# Antibody Fv design against the BRCT domain of a Ureaplasma DNA ligase

A phenylalanine at the very end of the target sequence was the most distinctive residue of this site, reaching between the antibody's VH and VL domains. The target was the BRCT domain of DNA ligase from Ureaplasma parvum serovar 3. All structures and binding effects described here were predicted by a model, and experiments might show otherwise.

Target sequence: NIIDEYKNKTFVITGSFSISRDEIKTILEKYYHAKVKNSVSKKTDYVLVGTEAGTKLEKAKLLGVKIIENEFWKKDNNF

Starting Fv: VH: QVQLQESGPGLVKPSQTLSLTCSFSGFSIDTPGSSSGWIRQPSGKGLEWLAHITGDGDTYYNPSLKSRLTISKDTSKNQVSLKITSVTAADTAVYFCAHKTFLGLGPTYWGQGTLVTVSS VL: DIQMTQSTSSLSASVGDRVTITCRASQSITFPLNWYQQKPGKAVKLLIYYVEFLQSGVPSRFSGSGSGTDYTLTISSLQQEDFATYFCQQIRSNPVTFGQGTKLEIK

The two are predicted to dock like this:
């Protein structure tokens, strides 16, 4: 319901964020019911991109994988 | 090192406009991904979010109060201001400014609050 | 709007006690639920974000849990500095809303 878009979707995390990657993995898996993998492939649904992202971002662009460039858990329009 | 200080009138008469200013030190209110805003607490009651403004200048308002609220920022002074028009006794509260950093997942820094009383 | 209710407005406890503070949402908010600590004359402090994660610098005796509409903050062994008022906040949807607070007092 809250994020049906992300349920059962496969994410790869790259770059630096305001919280640890393990915390992001927990948020995605426990609360969004998503799957988190270490490597980008054609089966990857989203790449979550923090600051100073590395080769995983370039691979996502080459494979046409959707990129999320914001920390969606911050909800920029919420306080 | 990070400090937020509210400044307000103390006493405002009904139907007038309440103006509040928050001065920030230790960081820039224009920092991308950050937000600064206002939360109030009537005596003995809970906290109510009023408005916030992002580092990029986008504004957000509590829908129940939106028609009476204006939030703005002054980059040169590193200040955020809130105006509330047509005040009544229901607007009497302690007003807090607060800041959500790029690294925070809610308003991490709060001022100590300033009491505003609406009375004839 | 999502209303947050803290059914207990005041709670008395002794140093060393295990304390549980509850927060109930008027509809499901299965994530971003925060907890804050408020002391007179001091800035409000974020303790817990996204239900269970400790903010940097917060002692490990604080923990959070919950899902759906029911959330808890637990202090496993109460210390002198923990006597304060505690608020929950939902940021699932605007307007973001807070519980009315639970004041934790020395018995």
């Amino acid at each position: 319901n809250i994020i049906d878009e992300y349920k059962n979707k496969t994410f790869v995390i790259t770059g630096s964020f305001s919280i640890s990657r393990d915390e992001i993995k927990t948020i995605l898996e426990k609360y969004y019911h998503a799957k988190v993998k270490n490597s980008v492939s054609k089966k990857t649904d989203y790449v979550l991109v923090g600051t100073e992202a590395g080769t995983k971002l370039e691979k996502a662009k080459l494979l046409g994988v959707k990129i999320i460039e914001n920390e969606f858990w911050k909800k920029d329009n919420n306080f | 090192q990070v400090q937020l200080q509210e400044s307000g009138p103390g006493l405002v008469k009904p139907s007038q406009t309440l103006s509040l200013t928050c001065s920030f030190s230790g960081f820039s209110i224009d920092t991308p991904g950050s937000s600064s805003g206002w939360i109030r607490q009537p005596s003995g009651k809970g906290l109510e979010w009023l408005a916030h403004i992002t580092g990029d200048g986008d504004t957000y308002y509590n829908p129940s109060l939106k028609s009476r609220l204006t939030i703005s920022k002054d980059t040169s002074k590193n200040q955020v201001s809130l105006k509330i028009t047509s005040v009544t006794a229901a607007d009497t509260a302690v007003y807090f400014c607060a800041h959500k950093t790029f690294l925070g997942l809610g308003p991490t820094y709060w001022g100590q609050g300033t009491l505003v009383t609406v009375s004839s | 709007d999502i209303q947050m209710t803290q059914s207990t407005s005041s709670l008395s406890a002794s140093v060393g006690d295990r304390v549980t503070i509850t927060c109930r949402a008027s509809q499901s908010i299965t994530f971003p639920l925060n907890w804050y600590q408020q002391k007179p004359g001091k800035a409000v402090k974020l303790l817990i974000y996204y239900v269970e994660f400790l903010q940097s610098g917060v002692p490990s005796r604080f923990s959070g849990s919950g899902s759906g509409t029911d959330y808890t903050l637990t202090i496993s062994s109460l210390q002198q500095e923990d006597f304060a008022t505690y608020f929950c906040q939902q940021i699932r949807s605007n307007p973001v809303t807070f519980g009315q607070g639970t004041k934790l007092e020395i018995k």

Numbering ran sequentially along each chain, not by an antibody scheme, and residues without a VH or VL label belonged to the target.

The site had two parts. The tail, D76 to F79, met VH and the third CDR of VL, while a helical face bearing I3, E23, T26, I27, K30, Y31 and Y32 lay against VL. Nearby were S18, I19, W73 and K74. Each candidate was compared with the reference, meaning the best design up to that point.

## 1. VH position 103

The first candidate changed L to S at position 103 of VH, in CDR-H3, where the leucine had made no lasting target contact. Predicted affinity increased greatly, and this became the reference. The serine rested against K74. A small polar residue probably suited the lysine's surroundings better than a hydrophobic one without a partner.

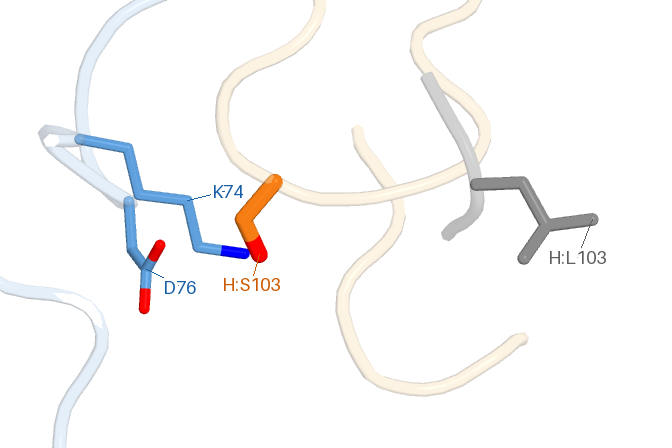
L to S at VH position 103, with the old binder laid onto the new pose, the old side chain gray, the new one orange, and target K74 and D76 blue. Each close-up shows one of several predicted models, with close polar atoms joined by dashes; only those that persist from model to model count as bonds in the text.

## 2. VH position 37 and VL position 30

G to L at position 37 of VH (CDR-H1) came with T to I at position 30 of VL (CDR-L1). The glycine had grazed F79, and the threonine had lain against I3. The pair was predicted to be beneficial and was carried forward. VH L37 packed against F79, replacing contacts from VH S35, VH I39 and VH W49, while VL I30 reached both I2 and I3. Both substitutions plausibly improved hydrophobic packing, though this comparison could not divide the credit.

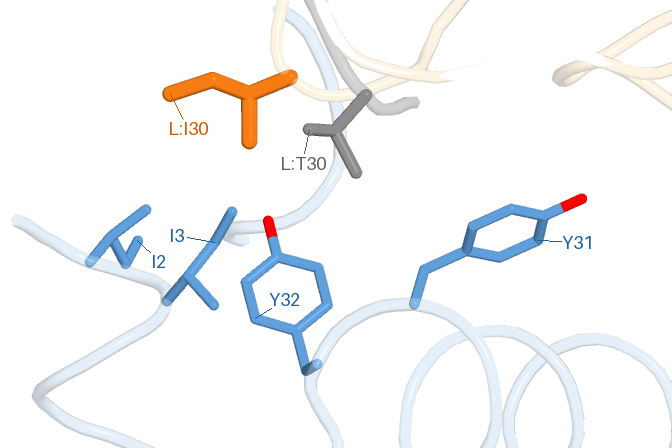
T to I at VL position 30, with target I2, I3, Y31 and Y32.

## 3. VH position 104

G to T at position 104 of VH replaced a CDR-H3 glycine whose backbone hydrogen-bonded to that of S18. Predicted affinity decreased. The threonine held no steady contact, perhaps because its branched side chain restricted a loop shape that glycine allowed.

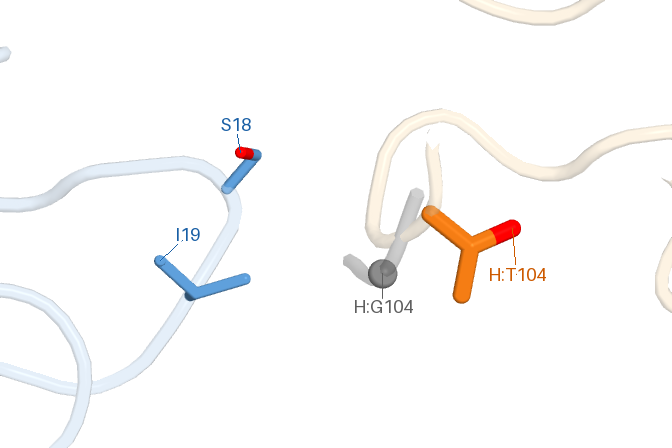
G to T at VH position 104, with target S18 and I19.

## 4. VL position 32

In CDR-L1, P to L at position 32 of VL replaced a proline that only brushed W73. The substitution was predicted to be beneficial and joined the reference. Leucine packed against the tryptophan, probably helped by its longer reach. The pose also shifted: VH H52 and VH Y60 moved from N77 to N78, and VH S103 gained a backbone hydrogen bond to K74.

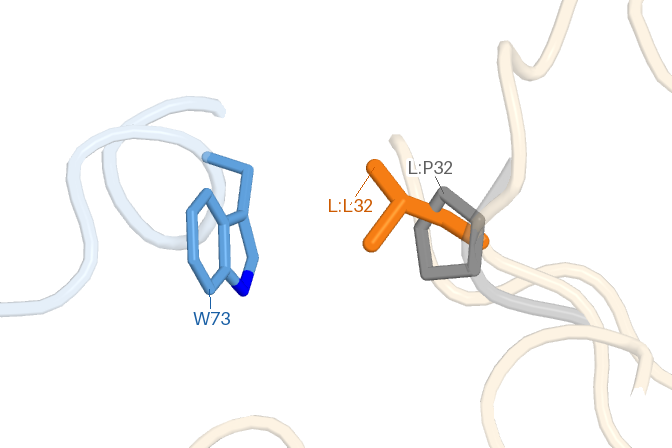
P to L at VL position 32, with target W73.

## 5. VH positions 37 and 102

This candidate combined L to G at position 37 with F to A at position 102, both in VH. The leucine had contacted F79, and the CDR-H3 phenylalanine S18. Predicted affinity decreased sharply. Both smaller residues scarcely reached those partners, and VH H52 and VH Y60 lost N78. Reduced packing was a likely cause, but neither substitution was isolated here.

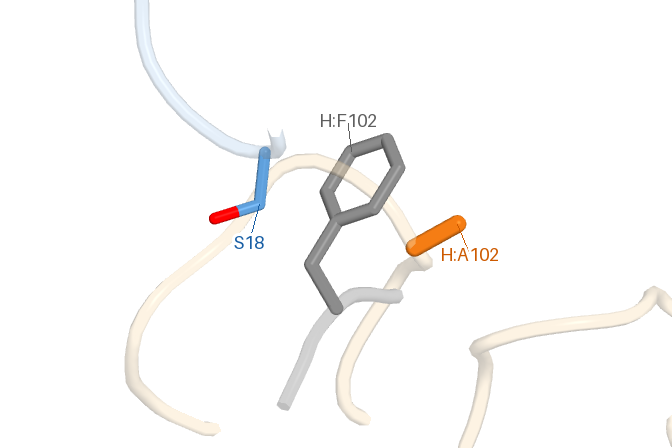
F to A at VH position 102, with target S18.

## 6. VH position 102 and VL position 92

F to A at position 102 of VH was paired with R to Y at position 92 of VL, in CDR-L3. The phenylalanine had leaned on S18, and the arginine's backbone had hydrogen-bonded to N77. The combination was predicted to be deleterious. Alanine kept no stable contact, tyrosine only skimmed N77, and VH lost hydrogen bonds to K74, N78 and F79, suggesting a looser hold on the tail.

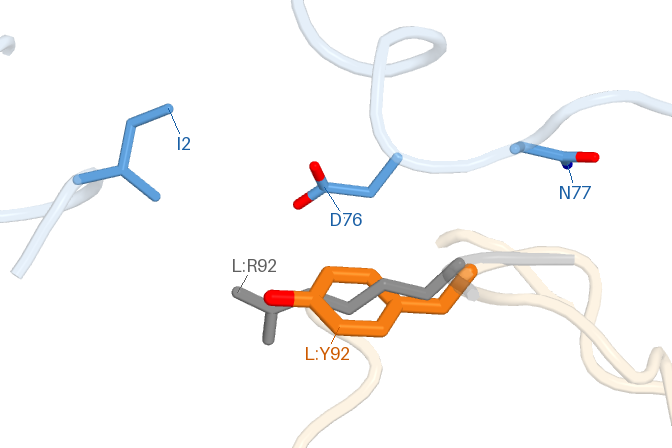
R to Y at VL position 92, with target I2, D76 and N77.

## 7. VL position 92

R to Y at position 92 of VL was then made alone, again replacing the residue bonded to N77. Predicted affinity decreased. The tyrosine packed against K75, but the hydrogen bond disappeared. Because that bond had come from the backbone, the ring may have acted indirectly, by altering how loop and tail lined up.

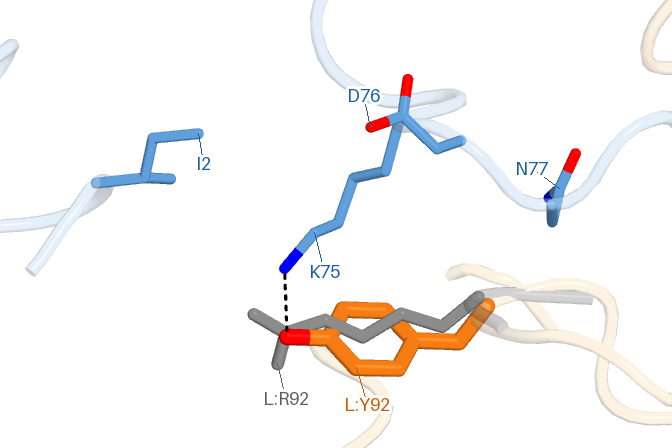
R to Y at VL position 92, with target I2, K75, D76 and N77.

## 8. VH position 106 and VL position 32

G to R at position 106 of VH (CDR-H3) accompanied L to V at position 32 of VL. The glycine had lightly touched F79, and the leucine had rested on W73. Together they were predicted to be strongly deleterious. Valine still met W73, while arginine merely grazed S18 and I19. VH P107 lost F79, and VL I91 lost its bond to N77. Crowding by arginine or the shorter reach of valine could each have contributed.

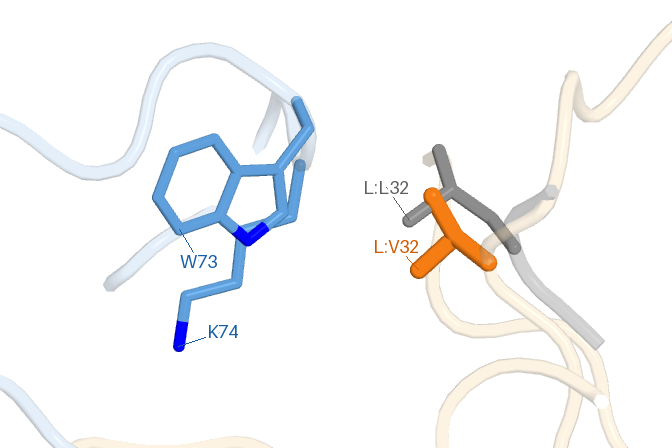
L to V at VL position 32, with target W73 and K74.

## 9. VL positions 52 and 91

VL received E to R at position 52 (CDR-L2) and I to T at position 91 (CDR-L3). The glutamate had formed a salt bridge with K30 and a hydrogen bond to Y31. The isoleucine had touched F79 and bonded to N77 through its backbone. A large decrease in predicted affinity followed. The complex could not be modelled reliably, so repulsion from K30 and poorer packing around F79 remained conjectures.

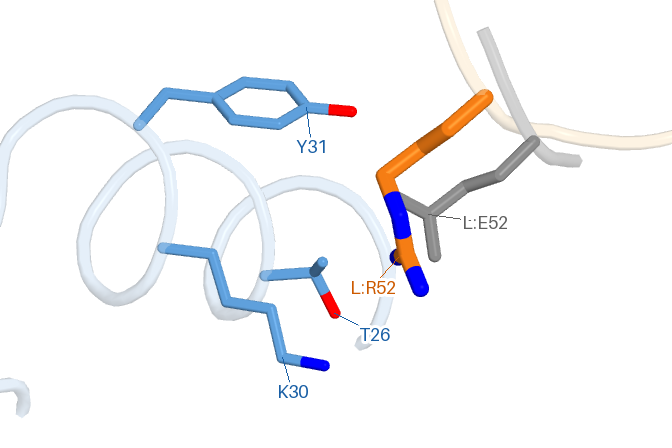
E to R at VL position 52, with target T26, K30 and Y31.

## 10. VH position 37

On its own, L to G at position 37 of VH removed a side chain that pressed against F79. This was predicted to be deleterious. Glycine hardly reached the ring, and renewed packing by VH S35, VH I39 and VH W49 apparently did not compensate. The loss was smaller than in candidate 5, suggesting that removing VH F102 had added a cost there.

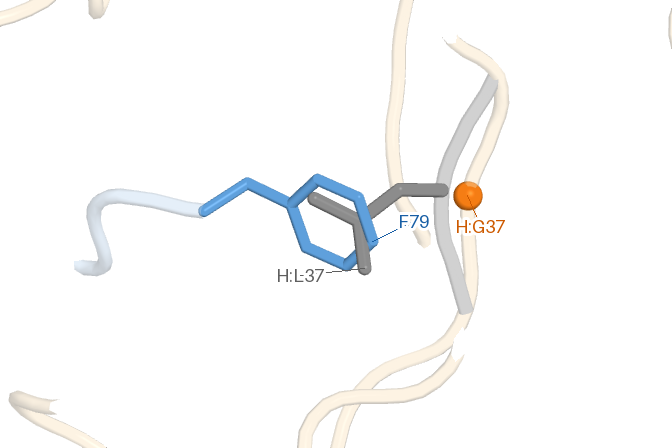
L to G at VH position 37, with target F79.

## 11. VH position 105

L to V at position 105 of VH shortened a CDR-H3 side chain that lay on I19. The substitution was predicted to be neutral, and the reference stayed. Valine made only glancing contact with I19 and F79, and the loop lost backbone bonds to K74 and F79, while VL Q89 gained packing on F79. The contacts did not clearly explain this tolerance.

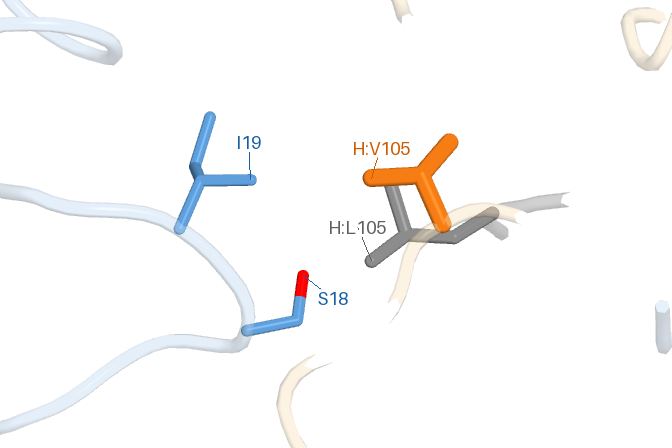
L to V at VH position 105, with target S18 and I19.

## 12. VL position 93

S to K at position 93 of VL put a positive charge in CDR-L3, where serine had brushed D76 and N77. Predicted affinity was essentially unchanged, and the lysine was not kept. It touched the same residues just as lightly and formed no salt bridge with D76, so a nearby opposite charge was apparently not enough.

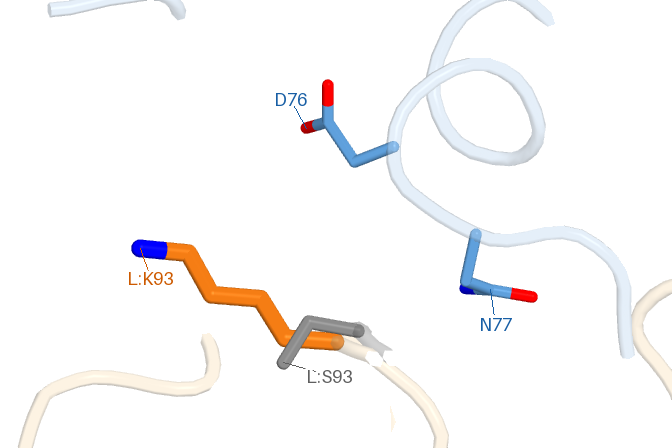
S to K at VL position 93, with target D76 and N77.

## 13. VH position 105 and VL position 94

Two aromatics entered together, through L to W at position 105 of VH and N to Y at position 94 of VL (CDR-L3). The old residues had contacted I19 and N77, respectively. Predicted affinity decreased. Both contacts survived, and tryptophan also reached W73 and K74, but CDR-H3 lost backbone bonds to K74 and F79. Candidate 11 had tolerated losing those bonds, so strain from the added bulk seemed a likelier cause.

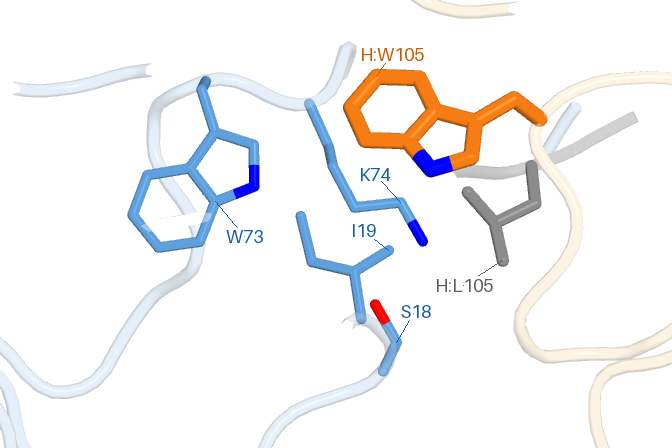
L to W at VH position 105, with target S18, I19, W73 and K74.

## 14. VH positions 102 and 105

F to A at position 102 and L to V at position 105 trimmed the VH side chains facing S18 and I19. The pair was predicted to be neutral and was not adopted. Alanine lost hold of S18, and valine only skimmed I19 and F79. Close packing along this edge appeared dispensable when the rest of the reference was intact.

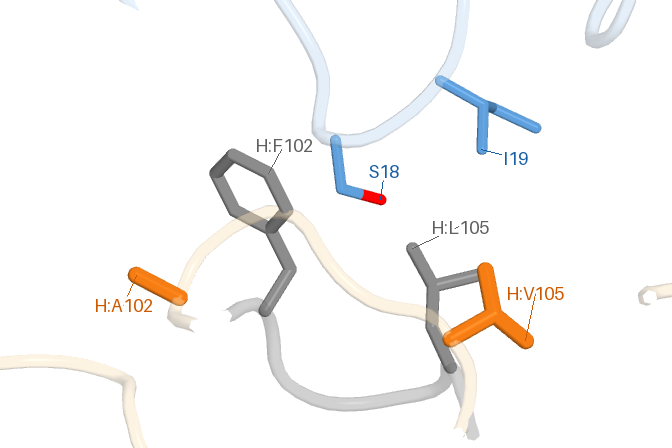
F to A at VH position 102 and L to V at VH position 105, with target S18 and I19.

## 15. VL positions 50 and 53

Y to F at position 50 and F to Y at position 53 moved a hydroxyl group within CDR-L2. VL Y50 had packed against I19 and I27 and hydrogen-bonded to W73, while VL F53 had covered E23, T26 and I27. The exchange was predicted to be highly deleterious. No trustworthy pose emerged to explain it. Removing a hydrogen-bonding group, burying a new one, or both may have been responsible.

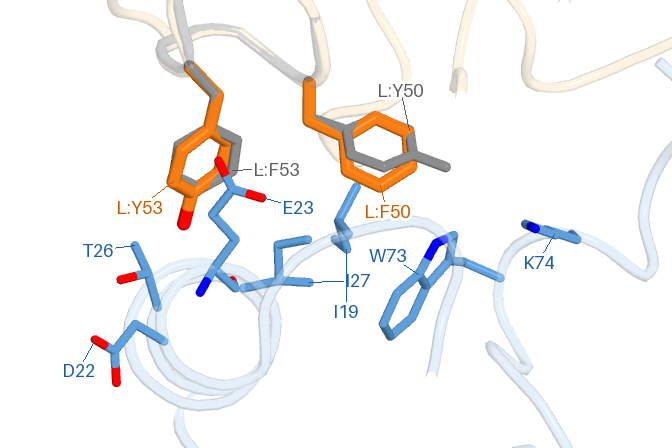
Y to F at VL position 50 and F to Y at VL position 53, laid onto the reference pose, with target residues including I19, E23, T26, I27 and W73.

## 16. VL position 51

V to E at position 51 of VL introduced an acid where a CDR-L2 valine had sat against Y31. Predicted affinity decreased steeply. Glutamate hydrogen-bonded to Y31, but packing on that residue was lost both here and at VL S67. The new bond probably could not repay the cost of placing a charge in a nonpolar contact, next to the acidic VL E52.

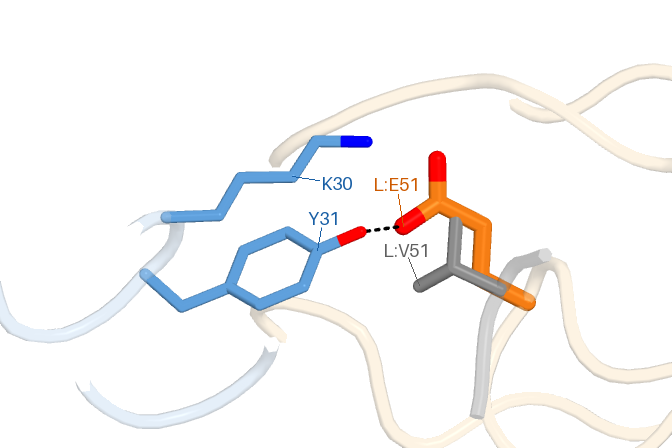
V to E at VL position 51, with target K30 and Y31.

## 17. VL position 52, leucine

E to L at position 52 of VL removed the carboxylate that engaged K30 and Y31. This was predicted to be strongly deleterious. Leucine packed against both residues, but VL Y50 lost its bond to W73 and VL V51 lost Y31. Nonpolar contact seemed a poor replacement for the salt bridge and hydrogen bond.

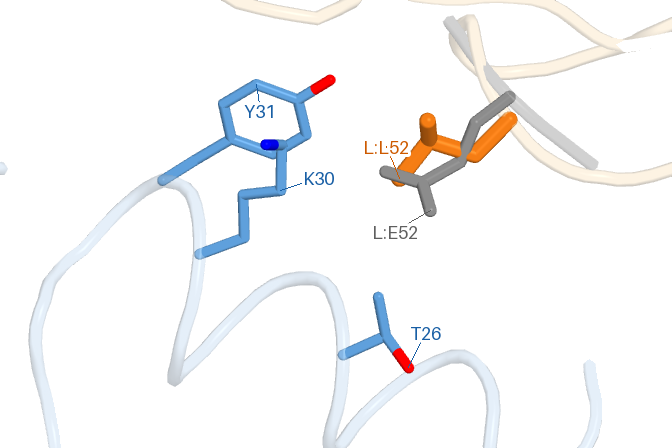
E to L at VL position 52, with target T26, K30 and Y31.

## 18. VL position 52, tryptophan

E to W at position 52 of VL exchanged the same partner of K30 and Y31 for a large aromatic. Predicted affinity decreased greatly. Tryptophan missed K30 and only grazed Y31, and the same neighbouring contacts were lost. Together with the leucine result, this suggested a need for glutamate's charge and hydrogen bonding.

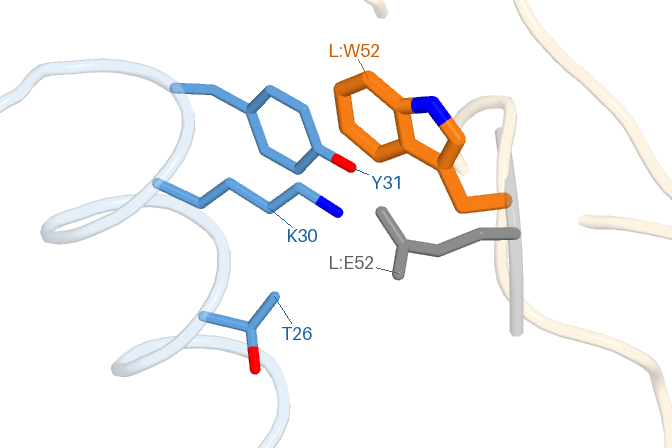
E to W at VL position 52, with target T26, K30 and Y31.

## The resulting design and what the predictions favored

Candidate 4 was the best overall, with far higher predicted affinity than the start and a confidently modelled interface. It carried G to L at position 37 and L to S at position 103 in VH, with T to I at position 30 and P to L at position 32 in VL.

Final Fv: VH: QVQLQESGPGLVKPSQTLSLTCSFSGFSIDTPGSSSLWIRQPSGKGLEWLAHITGDGDTYYNPSLKSRLTISKDTSKNQVSLKITSVTAADTAVYFCAHKTFSGLGPTYWGQGTLVTVSS VL: DIQMTQSTSSLSASVGDRVTITCRASQSIIFLLNWYQQKPGKAVKLLIYYVEFLQSGVPSRFSGSGSGTDYTLTISSLQQEDFATYFCQQIRSNPVTFGQGTKLEIK

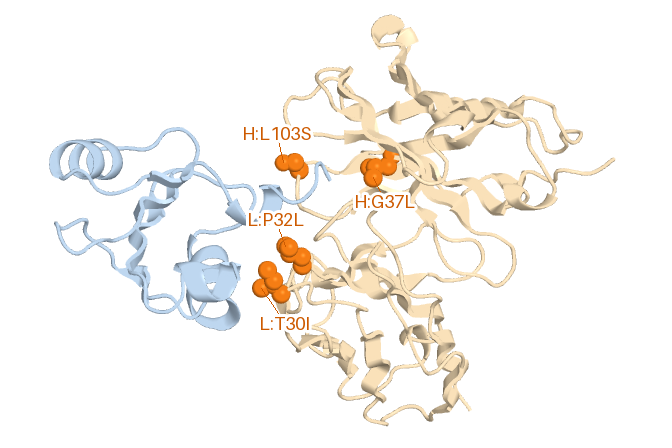
The whole final complex, with the target pale blue, the binder pale orange, and side chains that differ from the start as orange spheres.

At the tail, the predictions favored enclosing F79 with a hydrophobic side chain such as VH L37, alongside VH P107, VL I91 and VL V96. They preferred arginine to tyrosine at VL position 92, near N77. In CDR-H3 they favored the small VH S103 beside K74 and the flexible VH G104.

On the helices, they favored leucine at VL position 32 against W73, nonpolar VL V51 against Y31, and especially acidic VL E52 engaging K30 and Y31. Support for VL I30, VL Y50 and VL F53 came only from paired substitutions, as did the case against added bulk at VH positions 105 and 106 and VL position 94.

Lysine at VL position 93 and valine at VH position 105 were tolerated, while the effect of trimming VH F102 appeared to depend on context. The predictions argued most clearly against hollowing out the F79 pocket, placing an acid at VL position 51, or giving up the one at VL position 52.